Editing an antibody against PqqD

A phenylalanine on one strand of the target lay where two heavy-chain loops of the starting antibody met. That target was PqqD from Acidianus, a peptide chaperone in pyrroloquinoline quinone biosynthesis. All structures and effects here came from computer predictions of the interface, not from measurement.

Target sequence: MSFFNIKNKVKLRKEKNGTVLFDIENEKVYVLNSTAEEIINKIKEGKSLEEIIKELKEEYQDPENKIEDDVRKFIDNLREAGILVDSK

Starting antibody Fv: VH: EVQLVESGGGLVQPGGSLRLSCAASGFNFEIYAMHWVRQAPGKGLEWVASILSLFDRISYADSVKGRFTISADTSKNTAYLQMNSLRAEDTAVYYCARGTLLDLQKGDYGALDYWGQGTLVTVSS VL: DIQMTQSPSSLSASVGDRVTITCRASQSLKNNGVAWYQQKPGKAPKLLIYSASKLQSGVPSRFSGSRSGTDFTLTISSLQPEDFATYYCQQASSQLHVTFGQGTKVELK

The predicted pose of the binder on its target:
């Protein structure tokens, strides 16, 4: 089971052009699509990587079988950005 | 709709000062990086300075450090470029431009998606 | 600082030609943060391509971008009369620091 914590001082805000993630500590501003926002919200709910993938596969059609790879890549990007840290 | 309007250009003597303004509308000004980019007659584009108002982060090209100051008034959605100790090589059209937000899925740092029409600064005796 | 070396500095082409412009970064980039701009005389630059290969909204599909290592390429698959202009590449090392290539002028043969 792979669990993650979002680093302190990360905020989400709805803006006119989409949801924006504010990384206050690193002073960066990111735009999120709806899928990225949904993944982040599931992390905040305490869900594991495996639970997130399972729920998204139940919620959306995946004809190209890409959901798992897309989620794993996004998680890696969050780690590289310093937004996300592992937890047990 | 996104609009950027520069003003404040003109003729000035070497050693003089000038203040440019970039009035922005149609977007949440403070969360986008705002840039000044200049173009000398017959030459290419040269980045000058940037500001991200939300975090008070500022950056300058080496060619203007110590002489130019970028600032913003978020209540007026306006960025400024204060240009002091002007030199002949500062003669250019000065554009303001908006930087795109970062995209975590692409790992990409901003393009400049909207530009003003530019304002001409001429430094001449 | 990363230098962007653009080539060629100018080229002459005919309507219908395939045009390729290259921009080389002085060192490896961690991301695809390269953009391409078109500028016509007396006008501000216009964003064409961002993230090395993503087409900006409203830009014709004859424009494309690609990356190979430190080389970034803008391609116009079939040059049109309105495409005679100067083209610039741009990289960003951060949200607050950008560098432009020297430009490529595309002229009517």
């Amino acid at each position: 089971m792979s669990f993650f914590n979002i680093k302190n001082k990360v905020k989400l805000r709805k803006e006119k052009n989409g949801t924006v993630l504010f990384d206050i500590e690193n002073e960066k501003v990111y735009v999120l699509n709806s899928t990225a926002e949904e993944i982040i919200n599931k992390i905040k709910e305490g869900k594991s990587l495996e639970e997130i993938i399972k729920e998204l596969k139940e919620e959306y059609q995946d004809p190209e079988n890409k959901i798992e790879d897309d989620v794993r890549k996004f998680i890696d990007n969050l780690r590289e950005a310093g937004i996300l840290v592992d937890s047990k | 709709e996104v609009q950027l309007v520069e003003s404040g250009g003109g003729l000035v003597q070497p050693g003089g000062s000038l203040r440019l303004s970039c009035a922005a509308s149609g977007f949440n000004f403070e969360i986008y990086a705002m840039h000044w980019v200049r173009q000398a007659p017959g030459k290419g584009l040269e980045w000058v300075a940037s500001i991200l108002s939300l975090f008070d982060r500022i950056s300058y090209a080496d060619s203007v450090k110590g002489r130019f100051t970028i600032s913003a008034d978020t209540s007026k959605n306006t960025a400024y470029l204060q240009m002091n100790s002007l030199r002949a090589e500062d003669t250019a059209v000065y554009y303001c431009a908006r930087g795109t937000l970062l995209d975590l899925q692409k790992g990409d740092y901003g393009a400049l998606d909207y530009w003003g029409q530019g304002t001409l600064v001429t430094v001449s005796s | 600082d990363i230098q962007m070396t653009q080539s060629p500095s100018s080229l002459s082409a005919s309507v219908g030609d395939r045009v390729t412009i290259t921009c080389r970064a002085s060192q490896s980039l961690k991301n695809n943060g390269v953009a391409w701009y078109q500028q016509k005389p007396g006008k501000a630059p216009k964003l064409l391509i961002y993230s090395a290969s993503k087409l900006q909204s409203g830009v014709p599909s004859r424009f494309s971008g690609s990356r190979s290592g430190t080389d970034f390429t803008l391609t116009i698959s079939s040059l049109q009369p309105e495409d005679f202009a100067t083209y610039y590449c741009q990289q960003a090392s951060s949200q607050l620091h950008v560098t432009f290539g020297q430009g490529t002028k595309v002229e009517l043969k």

Binder residues carry a VH or VL label and are numbered sequentially along each chain. Each mutant was built on, and compared with, the best design so far, called the template.

The first mutant combined VH I31Y in CDR-H1 with VH L54Y in CDR-H2, and it scored above the starting design. The isoleucine had rested against target E15 and F22, the phenylalanine on the strand. Tyrosine kept both contacts, reached V20 and hydrogen-bonded to R13 and E15, matching a partly polar, partly greasy patch. VH Y54 lay against target F22 as leucine had, while VH L52 and VL Q95 gained contacts with target V29. Both edits entered the template, their separate contributions unknown.

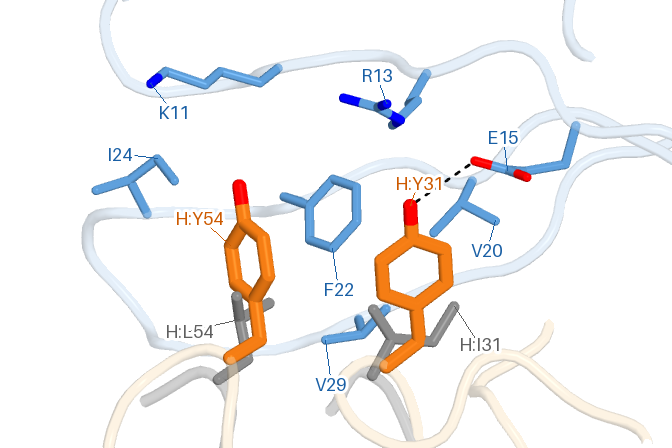
VH I31Y and L54Y near target R13, E15, V20 and F22, with old side chains gray, new ones orange and target residues blue. Throughout, dashed lines are the polar contacts of just the one model drawn; the text follows the consensus of the predictions, so the two can differ.

With VH Y31N and the CDR-H3 edits D103L and D108E, the design ranked lower. Asparagine preserved the hydrogen bonds to target R13 and E15 but no longer packed against E15 or V20. VH 103 stayed marginal to the interface and VH 108 outside it, while VH L104 gained target L32 but lost its backbone hydrogen bond to N77. Reduced packing or that missing bond may have mattered.

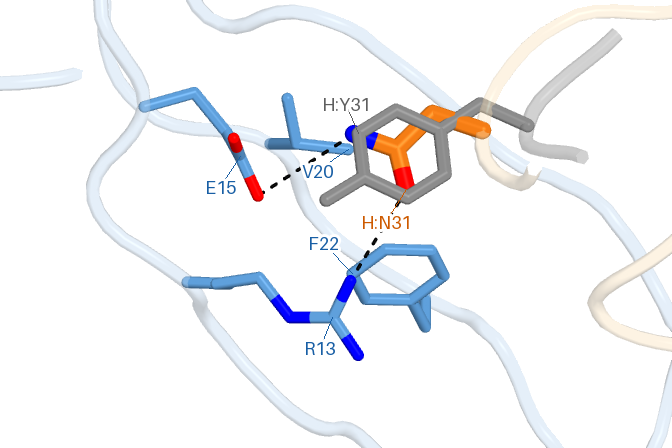
VH Y31N beside target R13, E15, V20 and F22.

VH L101W with L104Y, both in CDR-H3, scored far below the template. The first leucine had fitted against target V20 and V29 through V31, the second against Y30, F74 and I83. The mutant could not be placed reliably, so crowding by the larger rings was only a plausible explanation.

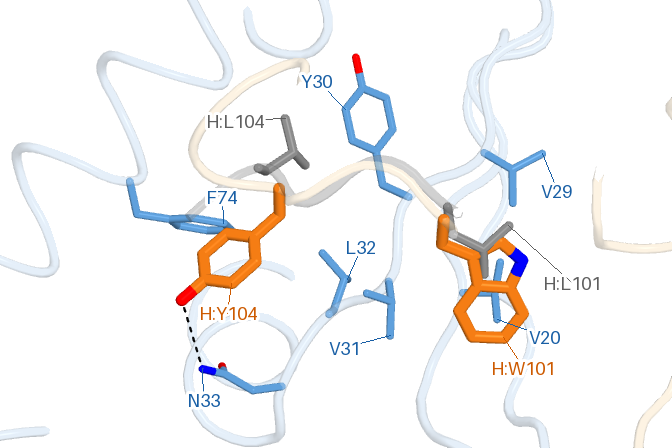
VH L101W and L104Y near target V29, Y30, V31 and F74.

Pairing VH Y54I with R57K left the ranking about level. Isoleucine still touched target F22 and lysine retained the salt bridge to E27, although VH L104 lost contact with target I83. A hydrophobic group and a positive charge apparently sufficed at these CDR-H2 positions. The template stayed unchanged.

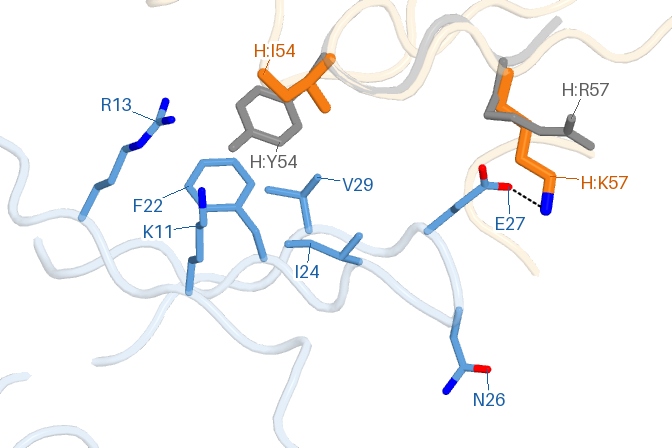
VH Y54I and R57K near target F22 and E27.

The combination of VH Y31W, Y54V and L101I was computed to be strongly unfavorable. It replaced two residues lying on target F22 and one on V29 and V31, and no dependable binding arrangement emerged. All three replacements were hydrophobic, suggesting that shape mattered too, but none could be singled out.

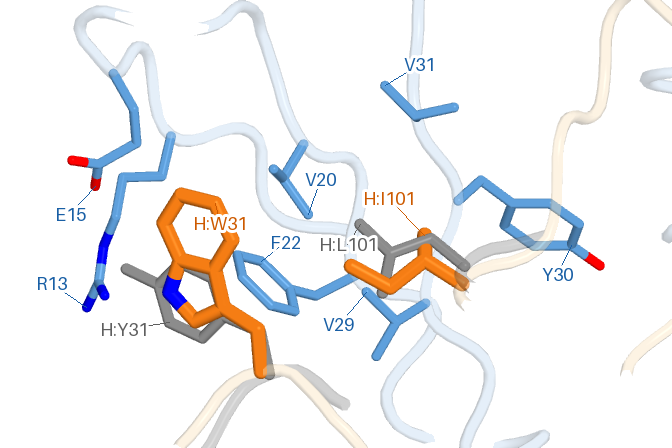
VH Y31W and L101I near target E15, F22, V29 and V31.

Restoring the original residues through VH Y31I and Y54L, alongside VL L29D, gave a lower-ranking mutant. VH I31 touched target V20 and F22 without the hydrogen bonds to R13 and E15. VH L54 still met target F22, but VH L52 lost V29. VL 29 had no lasting target contact in either form. The result was consistent with the tyrosine pair helping, though the VL edit clouded the comparison.

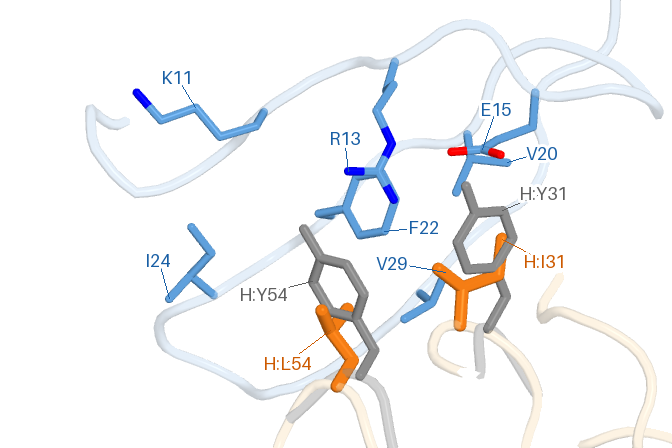
VH Y31I and Y54L near target R13, E15, V20 and F22.

Next came VH L102P with Q105F in CDR-H3, which ranked higher. Glutamine had hydrogen-bonded to target N33 and touched F74. Phenylalanine spread across N33 and the helical residues T35, A36, D70 and F74, and its backbone hydrogen-bonded to N77. Proline, lacking an amide hydrogen, gave up leucine's backbone bond to target V29 and also its K28 contact, but kept the V31 bond and Y30 packing. Nearby, VH D103 settled against target V31, and VH L104 gained a backbone bond to V31 and contact with L32. Broader packing and a stiffer loop may both have helped. The pair was carried forward.

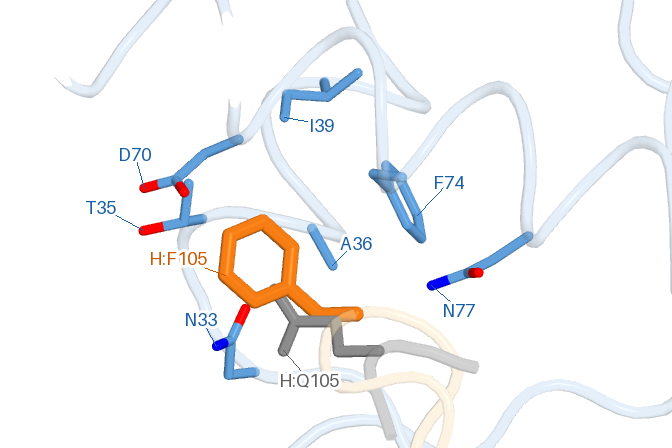
VH Q105F among target N33, T35, A36, D70, F74 and N77.

VH P102F with Y109F scored below this new template. VH F102 recovered the backbone bond to target V29 and kept the Y30 and V31 contacts, while VH 109 lost a faint touch on target E80. The extra bond was evidently not enough, perhaps because proline's constraint on the loop was worth more.

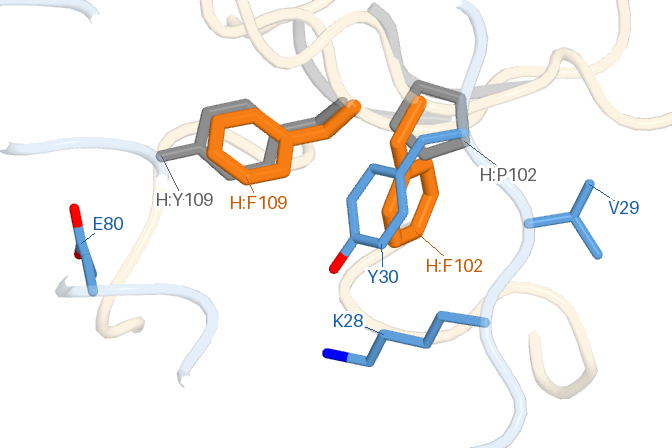
VH P102F and Y109F with target V29, Y30 and E80.

A mutant carrying VH Y31F, F55N and R57N ranked far lower. It removed the hydroxyl facing target R13 and E15, the ring lying across I24 and E27 through V29, and the charge paired with E27. Its placement was too uncertain to show which loss mattered most.

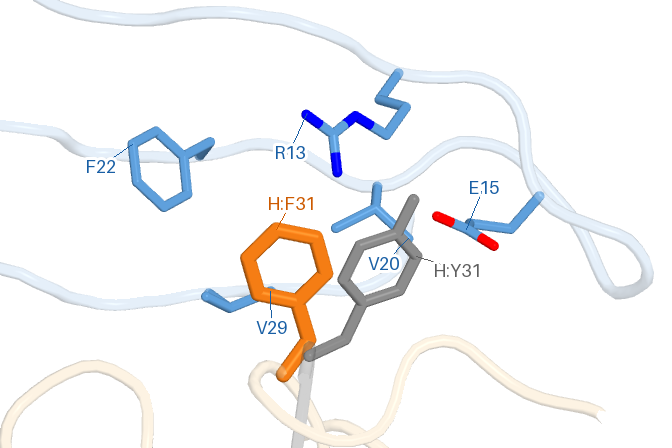
VH Y31F beside target R13, E15, V20 and F22.

VH Y54V, P102A and D103S together were computed to be highly unfavorable. Valine still met target F22 and alanine made backbone bonds to V29 and V31, but serine only grazed Y30 and V31. Despite small gains elsewhere, VH L104 lost its bond to target V31, VH F105 lost D70, and VH Y31 lost V20. A looser CDR-H3 was one possible cause.

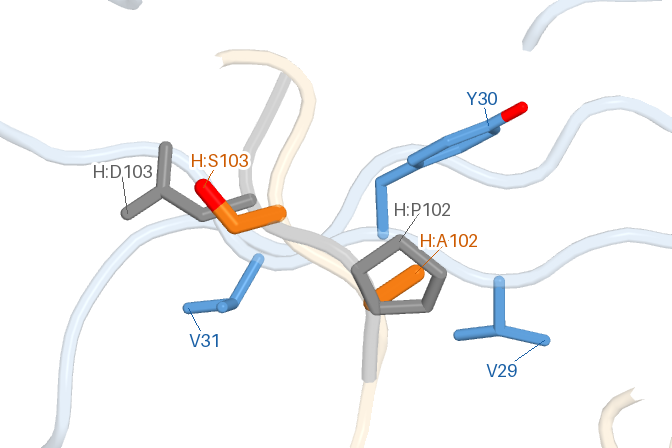
VH P102A and D103S along target V29, Y30 and V31.

The set of VH Y109D, G110A and VL K30R scored above the template. VH Y109 had merely brushed target E80, and none of the new residues held a steady contact with the target, so the contacts did not explain the gain. All three edits were kept.

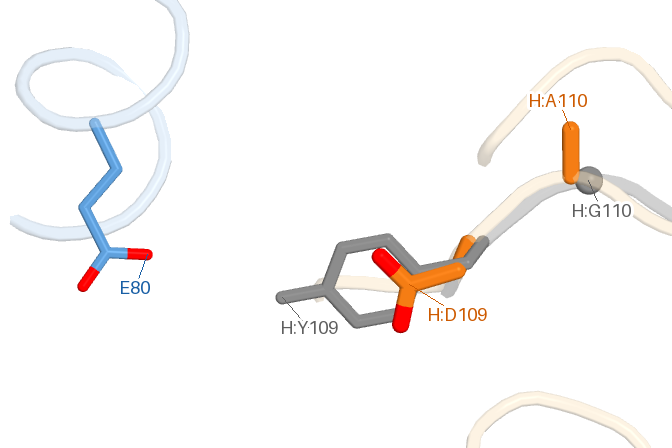
VH Y109D and G110A with target E80.

VH Y31I with VL S93V ranked about the same as the updated template. Isoleucine kept target V20 and F22 but lost the hydrogen bonds to R13 and E15, while VH F55 picked up F22. VL 93 stayed off the interface. Those bonds seemed dispensable in this background, but the edits were not adopted.

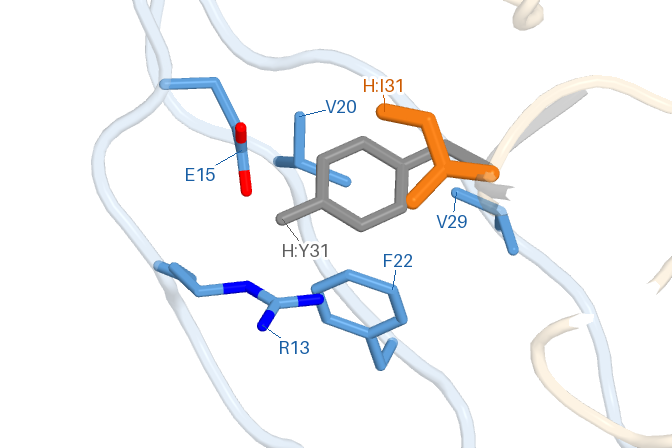
VH Y31I near target R13, E15, V20 and F22.

For VH F55K with D103E, the computed effect was severely unfavorable. The phenylalanine had covered target D23, I24 and E27 through V29, and the aspartate had touched V31. No trustworthy complex was predicted. Lysine might seem suited to the acidic neighbors, but it probably could not replace a flat ring's packing, and the second edit may have contributed.

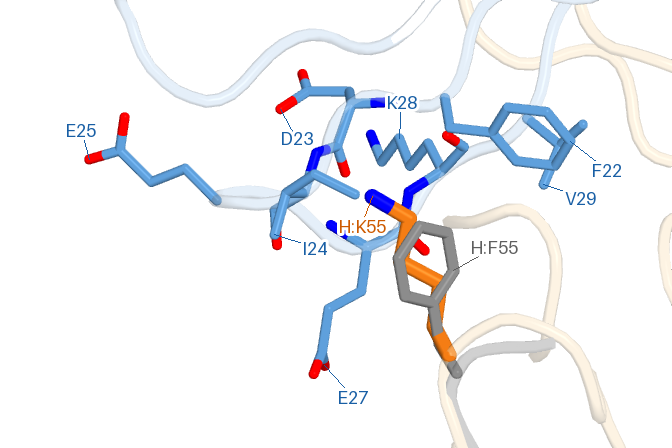
VH F55K overlaid on the template's pose, near target D23, I24, E27, K28 and V29.

Combining VH F105L with G107E put the design far below the template. Of the ring's contacts, leucine retained only target F74. Glycine had skimmed target N77, and glutamate formed a salt bridge with K73. VH L104 lost its backbone bond to target V31, and contact with target V20 passed from VH Y31 to L101. The new charge pair apparently could not offset the losses around the helices.

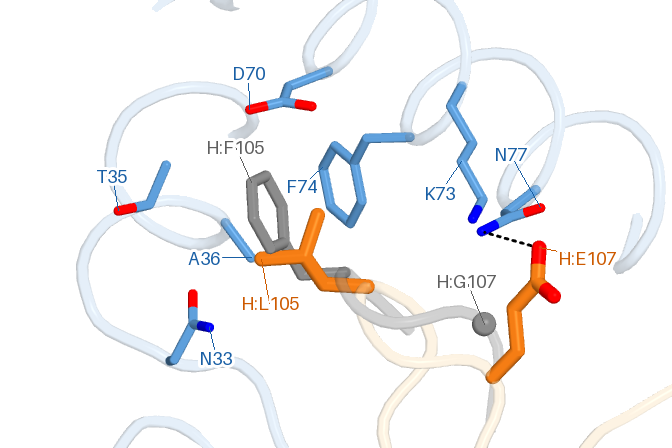
VH F105L and G107E near target N33, D70, K73, F74 and N77.

VH Y31I with VL V98L was computed to be roughly neutral. Again isoleucine kept target V20 and F22 without the hydrogen bonds, and VH F55 gained F22, possibly compensating. VL 98 made no persistent target contact, and the template was retained.

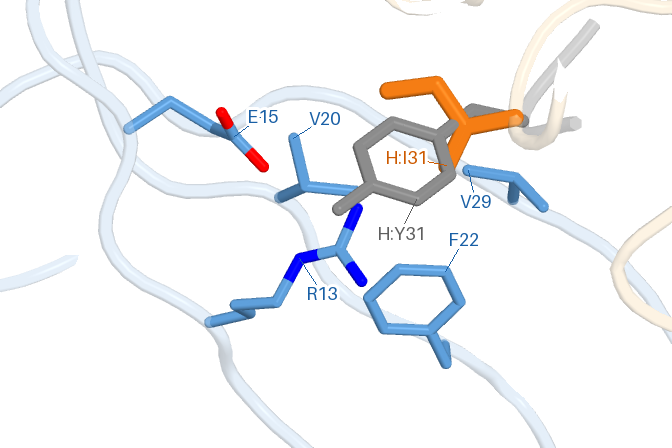
VH Y31I beside target R13, E15, V20 and F22.

The best design carried VH I31Y, L54Y, L102P, Q105F, Y109D and G110A with VL K30R. It ranked far higher than the start, with a confidently predicted interface.

Final sequence: VH: EVQLVESGGGLVQPGGSLRLSCAASGFNFEYYAMHWVRQAPGKGLEWVASILSYFDRISYADSVKGRFTISADTSKNTAYLQMNSLRAEDTAVYYCARGTLPDLFKGDDAALDYWGQGTLVTVSS VL: DIQMTQSPSSLSASVGDRVTITCRASQSLRNNGVAWYQQKPGKAPKLLIYSASKLQSGVPSRFSGSRSGTDFTLTISSLQPEDFATYYCQQASSQLHVTFGQGTKVELK

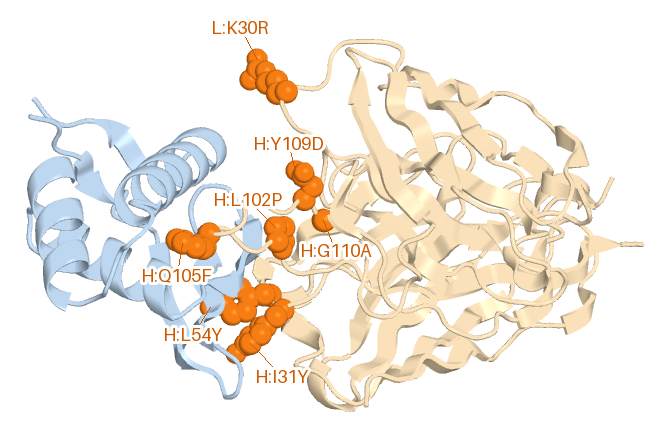
The whole final complex, with the target pale blue, the binder pale orange and side chains that differ from the start as orange spheres.

Overall, the predictions favored a CDR-H3 paired backbone to backbone with target V31, with leucines at VH 101 and 104, proline at VH 102 and phenylalanine at VH 105 against the helices around target F74. Around target F22, they favored tyrosine at VH 31 and 54, with isoleucine tolerated at each in some backgrounds. They also favored phenylalanine at VH 55 and a positive charge at VH 57 facing target E27. Because edits came in groups, these preferences remained inferences. The changes they argued against were large rings at VH 101 and 104 together, polar replacements at VH 55, a smaller side chain at VH 105, and giving up proline at VH 102 for an extra backbone bond.